# Changing a nanobody against a Rhodobacterales calcium-binding protein

The target was a calcium-binding protein from Rhodobacterales, possibly a single domain of it: MYGGAGNDLLRGGLGGSATDILYGGTGEDTLYGGDGADILYGVDGDDTLYMRGQDRVTGGDGEDDFKTDGWYDTNSVLLKTGNDDFATIEDFSSNGNKSDFLIVEVPSNAAGTFTLATVESPVGSGVYDVQLIKDGSETTVVAKVTNGGADLRVGDNLRIVKI

The starting nanobody, numbered sequentially along its chain, was: QVQLQESGGGLVQAGGSLRLSCAASGNIFSYFLTGWYRQAPGKERELVAGIFSDGGTKYADSVKGRFTISRDNAKNTVYLQMNSLKPEDTAVYYCAVRQLWDRDTGKPQKYWGQGTQVTVSS

Predicted complex (target, then binder):
């Protein structure tokens, strides 16, 4: 699926295990992988990439927003049930003075206190887990960053947003 | 759609100060990030300073300690206090908002003001 030039909206399919491949192209694009293990490429421009499940996501050039989608239900129940139920970001903050953002969305009615941490896993690999921590102890991996994860800064380019 | 209007730019000697203002036609502090970018001739536009919707701030390393971003929610206005100005701060400064859209709207991620020139002479 290709957006081409201009500010485009691309949606992958819902349901099933089919892999969708989305290319934003140039401009400020919005990509939704949907259900399944999808592949999202923002390409050029300042793009917004909604990640879910086992999506693999590349922002490309520009200042991109990577947003987690569907982590918690409206009853503040953590939806993660498996070890690999998180998206993988394959390039974060690779472009000099430009900065990508990684946004962890939590429902506005979610009970508890949420914080973020990053953990290089394994140590020395350059691969980082992004952890959402509820009430100081309940830890969930919400994303993995395979390149550029050393540039993650909690409270700066890695933030919680209540929706 | 929000409209952004910058003011306060001008010519100043090195070591001097300027205060930029950005007035908005609506509530700009509901956006994910509100702040300033700058673009010098022949360079890419870069983030200078921003305020997140939760009140947190971000600064480019090149301005840290010299520039201060602030906001007045009642006036829908964001300010950039620029102290200890250097010739390398010479650029067009743009007020901008960066939106996080919950759903596809076809709307751009960023909205820009028209820009205000800042020139720092030696």
């Amino acid at each position: 699926m290709y957006g081409g030039a201009g500010n485009d909206l691309l949606r992958g399919g819902l349901g099933g295990s089919a892999t969708d491949i989305l290319y934003g192209g140039t401009g400020e694009d919005t990509l939704y992988g949907g259900d399944g293990a999808d592949i999202l490429y923002g390409v050029d421009g300042d793009d917004t990439l909604y990640m879910r499940g086992q999506d693999r996501v590349t922002g490309g050039d520009g200042e991109d927003d990577f947003k987690t989608d569907g982590w918690y239900d409206t009853n503040s129940v953590l939806l993660k049930t498996g070890n690999d139920d998180f998206a993988t970001i394959e390039d974060f903050s690779s472009n000099g003075n430009k900065s990508d953002f990684l946004i962890v969305e939590v429902p506005s009615n979610a009970a508890g206190t949420f914080t973020l941490a990053t953990v290089e896993s394994p140590v020395g690999s350059g691969v980082y887990d992004v952890q959402l921590i509820k009430d100081g102890s309940e830890t969930t991996v919400v994303a993995k960053v395979t390149n550029g994860g050393a540039d993650l800064r909690v409270g700066d380019n890695l933030r919680i947003v209540k929706i | 759609q929000v409209q952004l209007q910058e003011s306060g730019g001008g010519l100043v000697q090195a070591g001097g100060s300027l205060r930029l203002s950005c007035a908005a036609s609506g509530n700009i502090f509901s956006y994910f990030l509100t702040g300033w970018y700058r673009q010098a001739p022949g360079k890419e536009r870069e983030l200078v300073a921003g305020i997140f919707s939760d009140g947190g701030t971000k600064y480019a390393d090149s301005v840290k300690g010299r520039f201060t971003i602030s906001r007045d929610n009642a006036k829908n206005t964001v300010y950039l206090q620029m102290n200890s100005l250097k010739p390398e701060d010479t650029a067009v400064y743009y007020c901008a908002v960066r939106q996080l859209w919950d759903r596809d709207t076809g709307k751009p991620q960023k909205y820009w003001g028209q820009g205000t020139q800042v020139t720092v002479s030696s």

Every structure and outcome here came from computational prediction, and none was confirmed by experiment.

## Trial 1: Q109K

Binder Q109, in CDR3, hydrogen-bonded to target D65 and made a backbone hydrogen bond with target E28. With lysine in its place, predicted binding was improved, and the variant became the running best.

K109 kept the backbone bond and formed a salt bridge with D65. It also lay against target E28 and D46 and hydrogen-bonded to T48 and the backbone of D47. This patch of the target is crowded with carboxylates, so a long, positively charged side chain probably suited it better than a neutral amide.

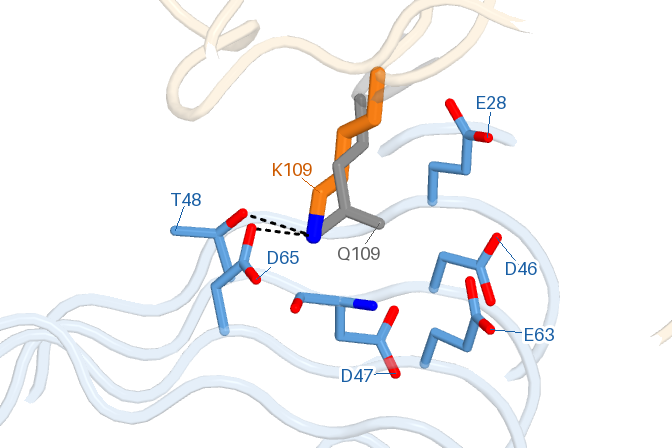
Q109K beside target E28, D46, D47, T48 and D65, with the old side chain gray, the new one orange and the target's residues blue. Dashes in these pictures mark polar contacts in a single prediction; the discussion ignores those that don't recur across predictions.

## Trial 2: F32I+K109H

Binder F32, in CDR1, rested on target F101, I103, R159 and V161, all on strands, while binder K109 held its salt bridge to D65. The double change came out far behind in the prediction and was dropped.

The complex could not be modelled reliably, leaving no new contacts to read. Isoleucine lacks the broad ring that covered the largely hydrophobic strand surface, and histidine is shorter than lysine and mostly uncharged. Either loss could have been responsible.

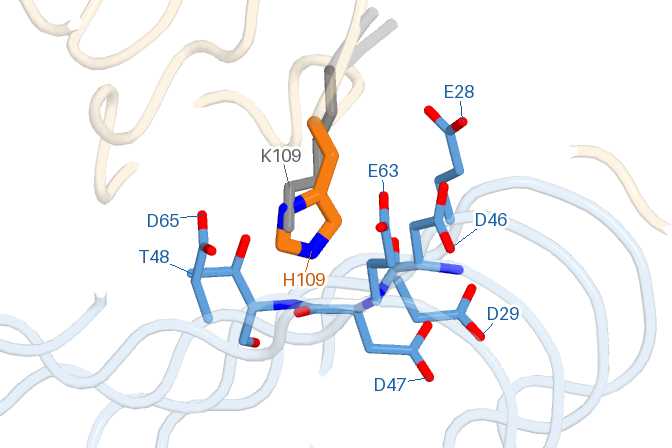
K109H among target E28, D46, D47, T48 and D65.

## Trial 3: L100P

In the running best, L100 of CDR3 sat against target K67, I103 and V161. Proline here was predicted to impair binding, so leucine stayed.

P100 only grazed K67 and no longer reached the two hydrophobic residues. The likely cost was that lost nonpolar contact, although proline's constraint on the loop backbone may have added to it.

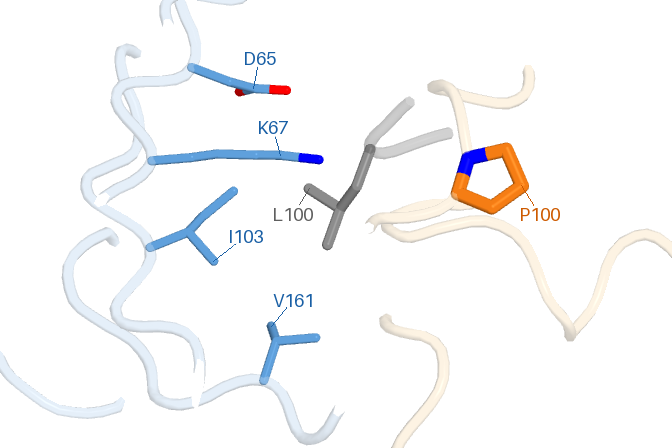
L100P with target D65, K67, I103 and V161.

## Trial 4: D54S+R103T

Binder D54, in CDR2, formed a salt bridge with target R159, and binder R103, in CDR3, leaned on target Y32. Predicted binding was greatly improved, and both changes were carried forward.

The nanobody settled into a shifted pose. S54 hydrogen-bonded to target D156, while T103 only brushed target T30 and T48. Framework L47 gained a main-chain hydrogen bond with target N97 and a contact with target K98. Binder F52 traded target R159 for D156, and binder K58 stopped resting on F101 and D156.

Removing a negative charge may have let CDR2 approach the acidic D156, or shortening residue 103 may have freed the nanobody to move. The trial could not separate these possibilities.

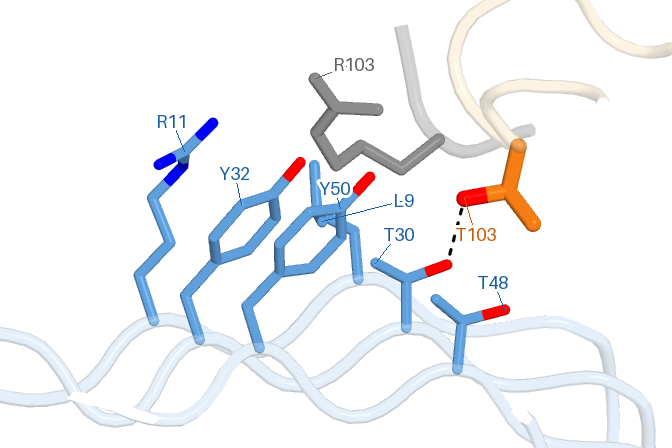
R103T with target T30, Y32, T48 and Y50.

## Trial 5: F52Y+S54P

Both positions lay in CDR2, where F52 contacted target F101, D156 and N157, and S54 hydrogen-bonded to D156. The pair came out behind in the prediction and was not kept.

Y52 preserved the ring's contacts and added hydrogen bonds to target S94 and S99. P54 lay against target R159 but had lost the bond to D156. Proline has neither a hydroxyl nor a backbone NH to donate, which made it the likelier culprit, though it was not tested alone.

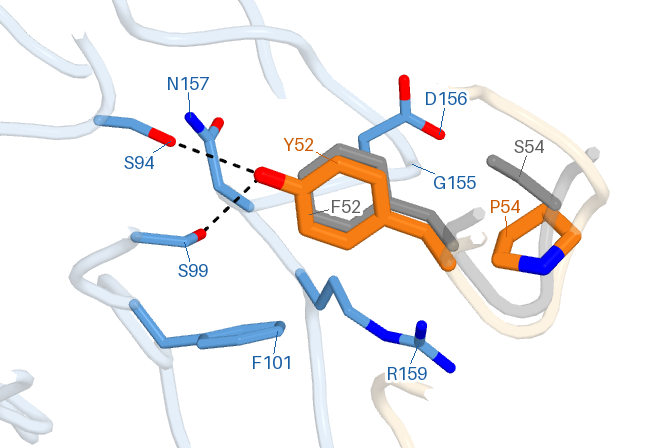
F52Y+S54P with target S94, S99, F101, D156, N157 and R159.

## Trial 6: L33I+T103K

L33 of CDR1 touched target F101, whereas T103 of CDR3 made only glancing contact with target T30 and T48. Together the changes were predicted to be severely damaging, and the running best stood.

No trustworthy arrangement of the complex emerged. Isoleucine branches closer to the backbone than leucine and may have fitted poorly against F101. Lysine also returned a long cationic side chain to position 103, but the earlier arginine had been compatible with a defined pose, so that alone was not an obvious explanation.

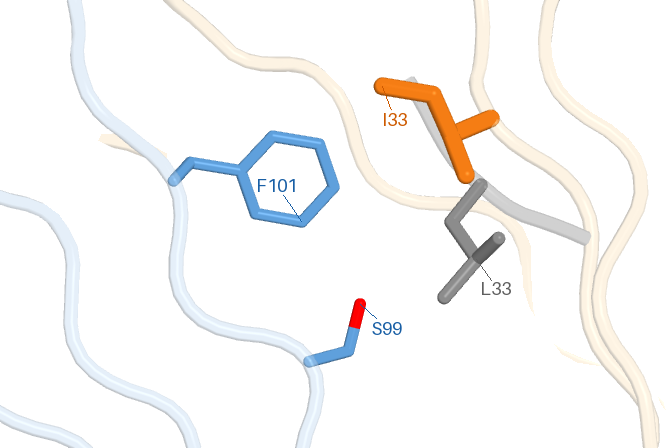
L33I near target S99 and F101.

## Trial 7: F52L+K110L

Binder F52 lay against target F101, D156 and N157, and K110, in CDR3, formed salt bridges with target D46 and E63. Predicted binding was sharply reduced with leucine at both sites, and neither was kept.

The prediction gave no dependable placement for the nanobody. One change removed a flat ring from beside F101, and the other put a hydrocarbon next to acidic loop residues. Both were plausible liabilities.

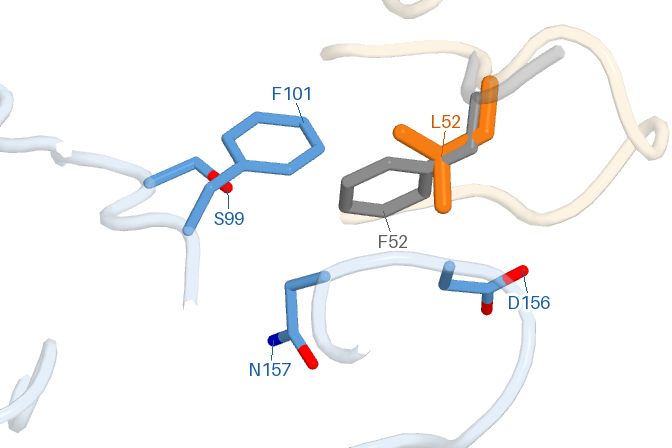
F52L, with the variant superposed on the earlier design's pose, beside target S99, F101, D156 and N157.

## Trial 8: L33V+T57S

Binder L33 contacted target F101, while T57, in CDR2, had no consistent partner on the target. This variant fell far behind in the prediction and was discarded.

Again the binding mode was unresolved. Since T57 had little contact to lose, suspicion fell on the shorter valine. Both β-branched replacements for L33 had now appeared in much poorer designs, suggesting that leucine's shape mattered, although each came with a second change.

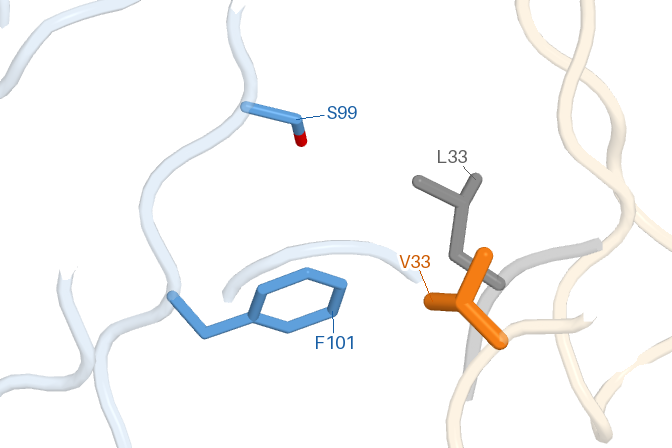
L33V near target S99 and F101.

## Trial 9: F52H+K110G

These changes replaced the CDR2 ring that met target F101, D156 and N157, and the CDR3 lysine that paired with target D46 and E63. They were predicted to impair binding heavily, so F52 and K110 remained.

The model did not settle on a credible complex. Histidine is smaller and more polar than phenylalanine, and glycine removes the charge while loosening the backbone. As in trial 7, the same two positions changed together, so their contributions could not be untangled.

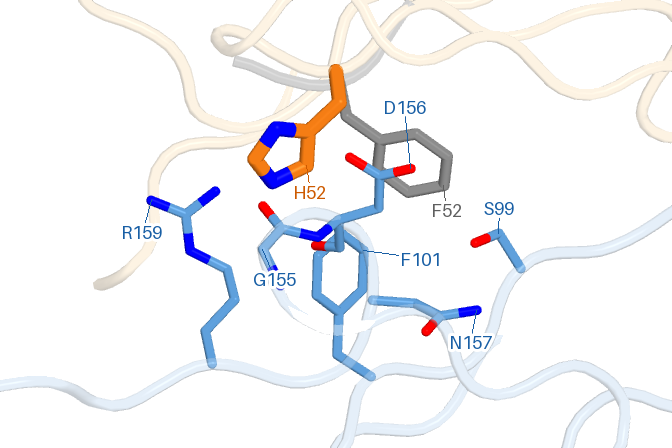
F52H, with the variant superposed on the earlier design's pose, beside target F101, D156, N157 and R159.

## Trial 10: F32Y+S54D

In the running best, binder F32 covered target F101, I103 and R159, and binder S54 hydrogen-bonded to D156. Predicted binding was greatly reduced, and the pair was rejected.

The pose shifted, with Y32 of the binder now against target F101, I103 and V161. D54 recovered its salt bridge to R159, and binder F52 returned to R159 too. Binder K58 formed a salt bridge with D156, and E46 touched target N97. Meanwhile, binder L33 lost F101, and L47 lost its hold on target N97 and K98.

Much of trial 4's rearrangement was thus undone with T103 still present. That suggested aspartate at 54 favored the older pose, though the tyrosine may have contributed. The added salt bridges evidently did not make up for what was lost.

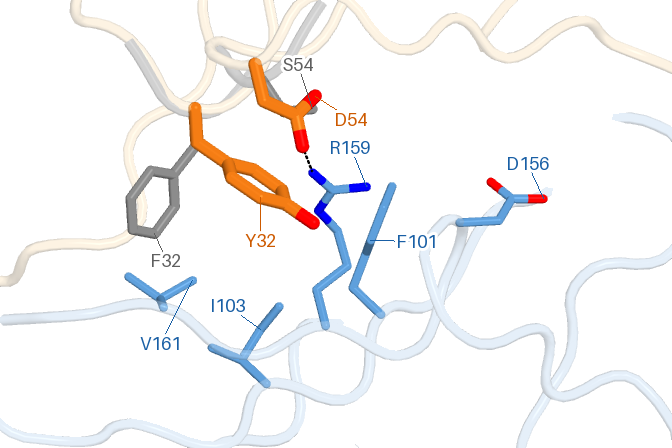
F32Y+S54D, with the old binder superposed on the new pose, beside target F101, I103, D156, R159 and V161.

## Trial 11: G56A

G56, in CDR2, made only marginal contact with target D156. Adding a methyl group was predicted to be damaging, and glycine was retained.

A56 was just as peripheral, but contacts moved elsewhere. Binder K58 left target G96 and S99 and hydrogen-bonded to S94. Binder R98 lost its close packing with target E63, whose backbone gained a bond from K109. These small exchanges did not clearly explain the result, and the CDR2 turn may simply have needed glycine's backbone freedom.

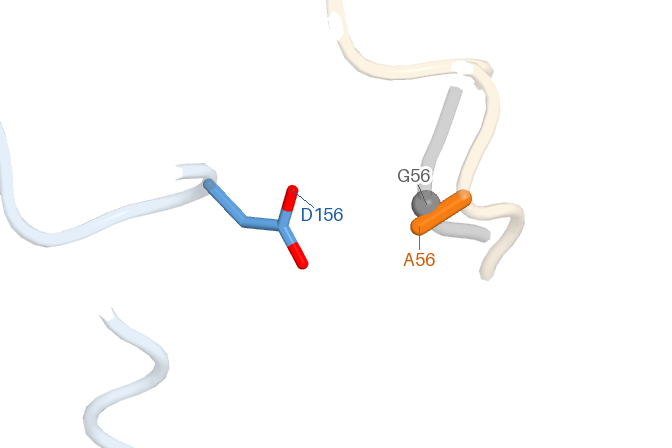
G56A next to target D156.

## Trial 12: K109Q+K110R

These neighboring CDR3 lysines faced the acidic patch, K109 engaging target E28, D46, D47, T48 and D65, and K110 pairing with D46 and E63. The variant came out behind in the prediction, and both lysines stayed.

Q109 made no lasting contact with the target. R110 kept both salt bridges, pressed against D46 and added a hydrogen bond to the E63 backbone. Because arginine appeared to do the lysine's job, the loss probably came from position 109, in agreement with trial 1.

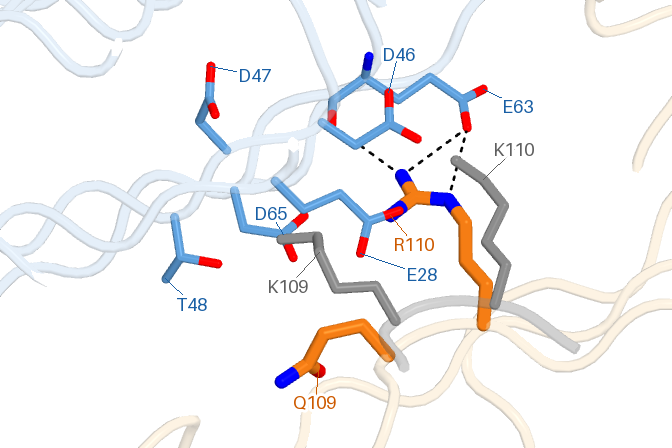
K109Q+K110R among target E28, D46, D47, T48, E63 and D65.

## Trial 13: K58R+Y59F

In CDR2, K58 lay along target G96 and S99 and hydrogen-bonded to the backbone of target K98, while Y59 only skimmed G96. The combination was predicted to be advantageous and became the running best.

R58 kept the backbone bond and the S99 contact, and gained a salt bridge with D151 on a target helix. F59 remained at the margin. Arginine's longer reach and broad guanidinium group probably let it link the loop to the helix, although a contribution from F59 could not be excluded.

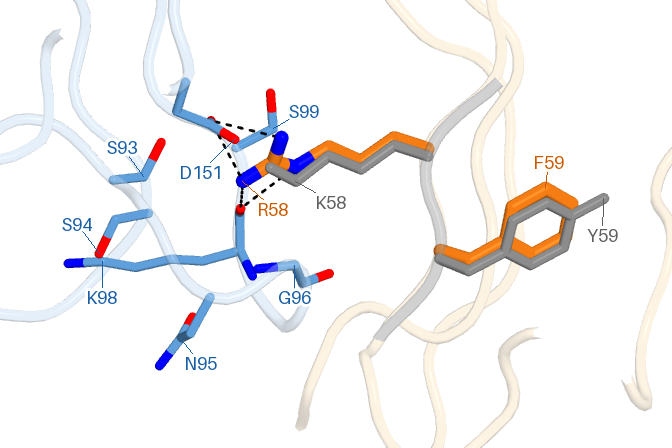
K58R+Y59F with target G96, K98, S99 and D151.

## Trial 14: F52Y

Here tyrosine alone replaced binder F52, which still contacted target F101, D156 and N157. Predicted binding was essentially unchanged, and the running best kept phenylalanine.

Y52 held the same contacts and hydrogen-bonded to target S99. Elsewhere, binder T57 gained a backbone bond to target R153, and K109 no longer lay against E28. The site apparently had room for a hydroxyl but gained little from it. This also pointed toward S54P as the problem in trial 5, albeit on a slightly different background.

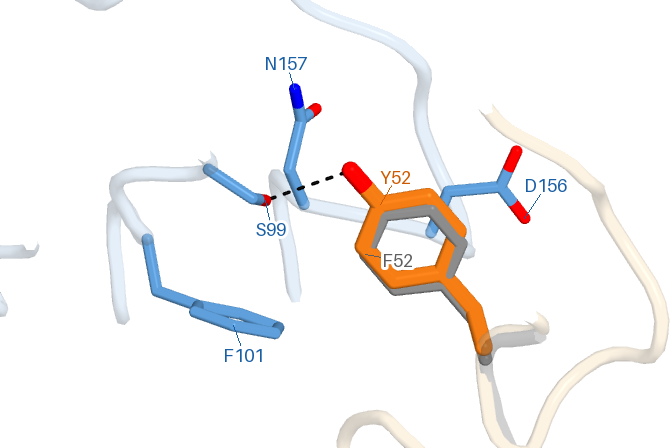
F52Y with target S99, F101, D156 and N157.

## Trial 15: R98L+D104I

Binder R98, at the base of CDR3, formed salt bridges with target E63 and D65, hydrogen-bonded to the backbones of D64 and S99, and lay against F101. Binder D104 scarcely reached target L9 and Y32. The changes were predicted to be highly damaging and were dropped.

No reliable complex was obtained. Leucine could supply none of the arginine side chain's polar bonds, making R98L the likelier cause, though D104I might also have disturbed the loop.

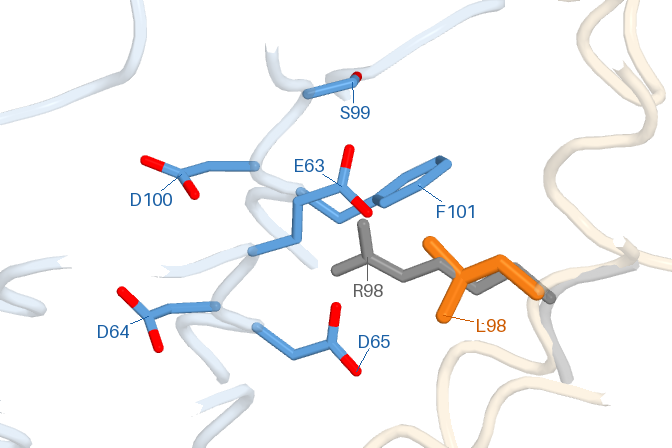
R98L, with the variant superposed on the earlier design's pose, beside target E63, D64, D65, S99 and F101.

## The final design and what the target wants

The best design came from trial 13 and carried D54S+K58R+Y59F+R103T+Q109K. It had a confidently modelled interface and finished far ahead of the starting nanobody in the prediction.

Its sequence was: QVQLQESGGGLVQAGGSLRLSCAASGNIFSYFLTGWYRQAPGKERELVAGIFSSGGTRFADSVKGRFTISRDNAKNTVYLQMNSLKPEDTAVYYCAVRQLWDTDTGKPKKYWGQGTQVTVSS

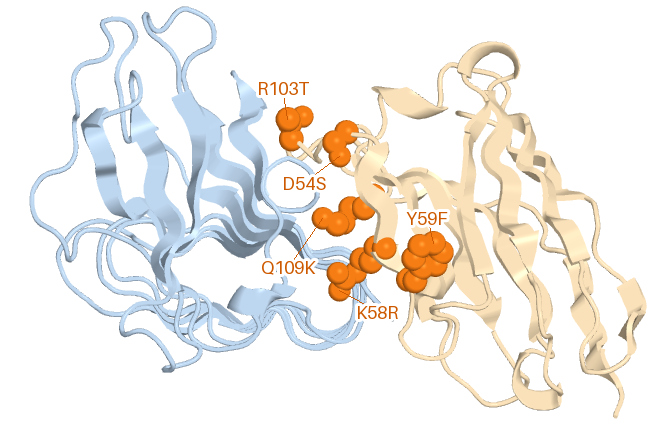
The whole final complex, with the target pale blue, the binder pale orange and the side chains that differ from the start as orange spheres.

The predictions favored long, positive side chains facing the target's acidic patch of E28, D46, E63 and D65. Binder R98, K109 and K110 supplied them, with the clearest evidence for lysine at 109. Every variant that removed one of these charges fell behind.

Over the strand surface of target F101, I103 and V161, the predictions favored keeping binder F32, L33 and L100, along with phenylalanine or tyrosine at 52. Hydrophobicity alone did not seem sufficient, since smaller or differently branched replacements appeared only in poorer designs, usually alongside another change.

In CDR2, the favored residues were a small, neutral hydrogen-bond donor at 54 facing target D156, glycine at 56, and arginine at 58 reaching target D151. This arrangement, accompanied by T103 in CDR3, had framework L47 and A60 making main-chain bonds with target N97 and G96. The predictions argued against proline at 100 and, less directly, against proline or aspartate at 54, where a salt bridge to target R159 went with the less favorable pose.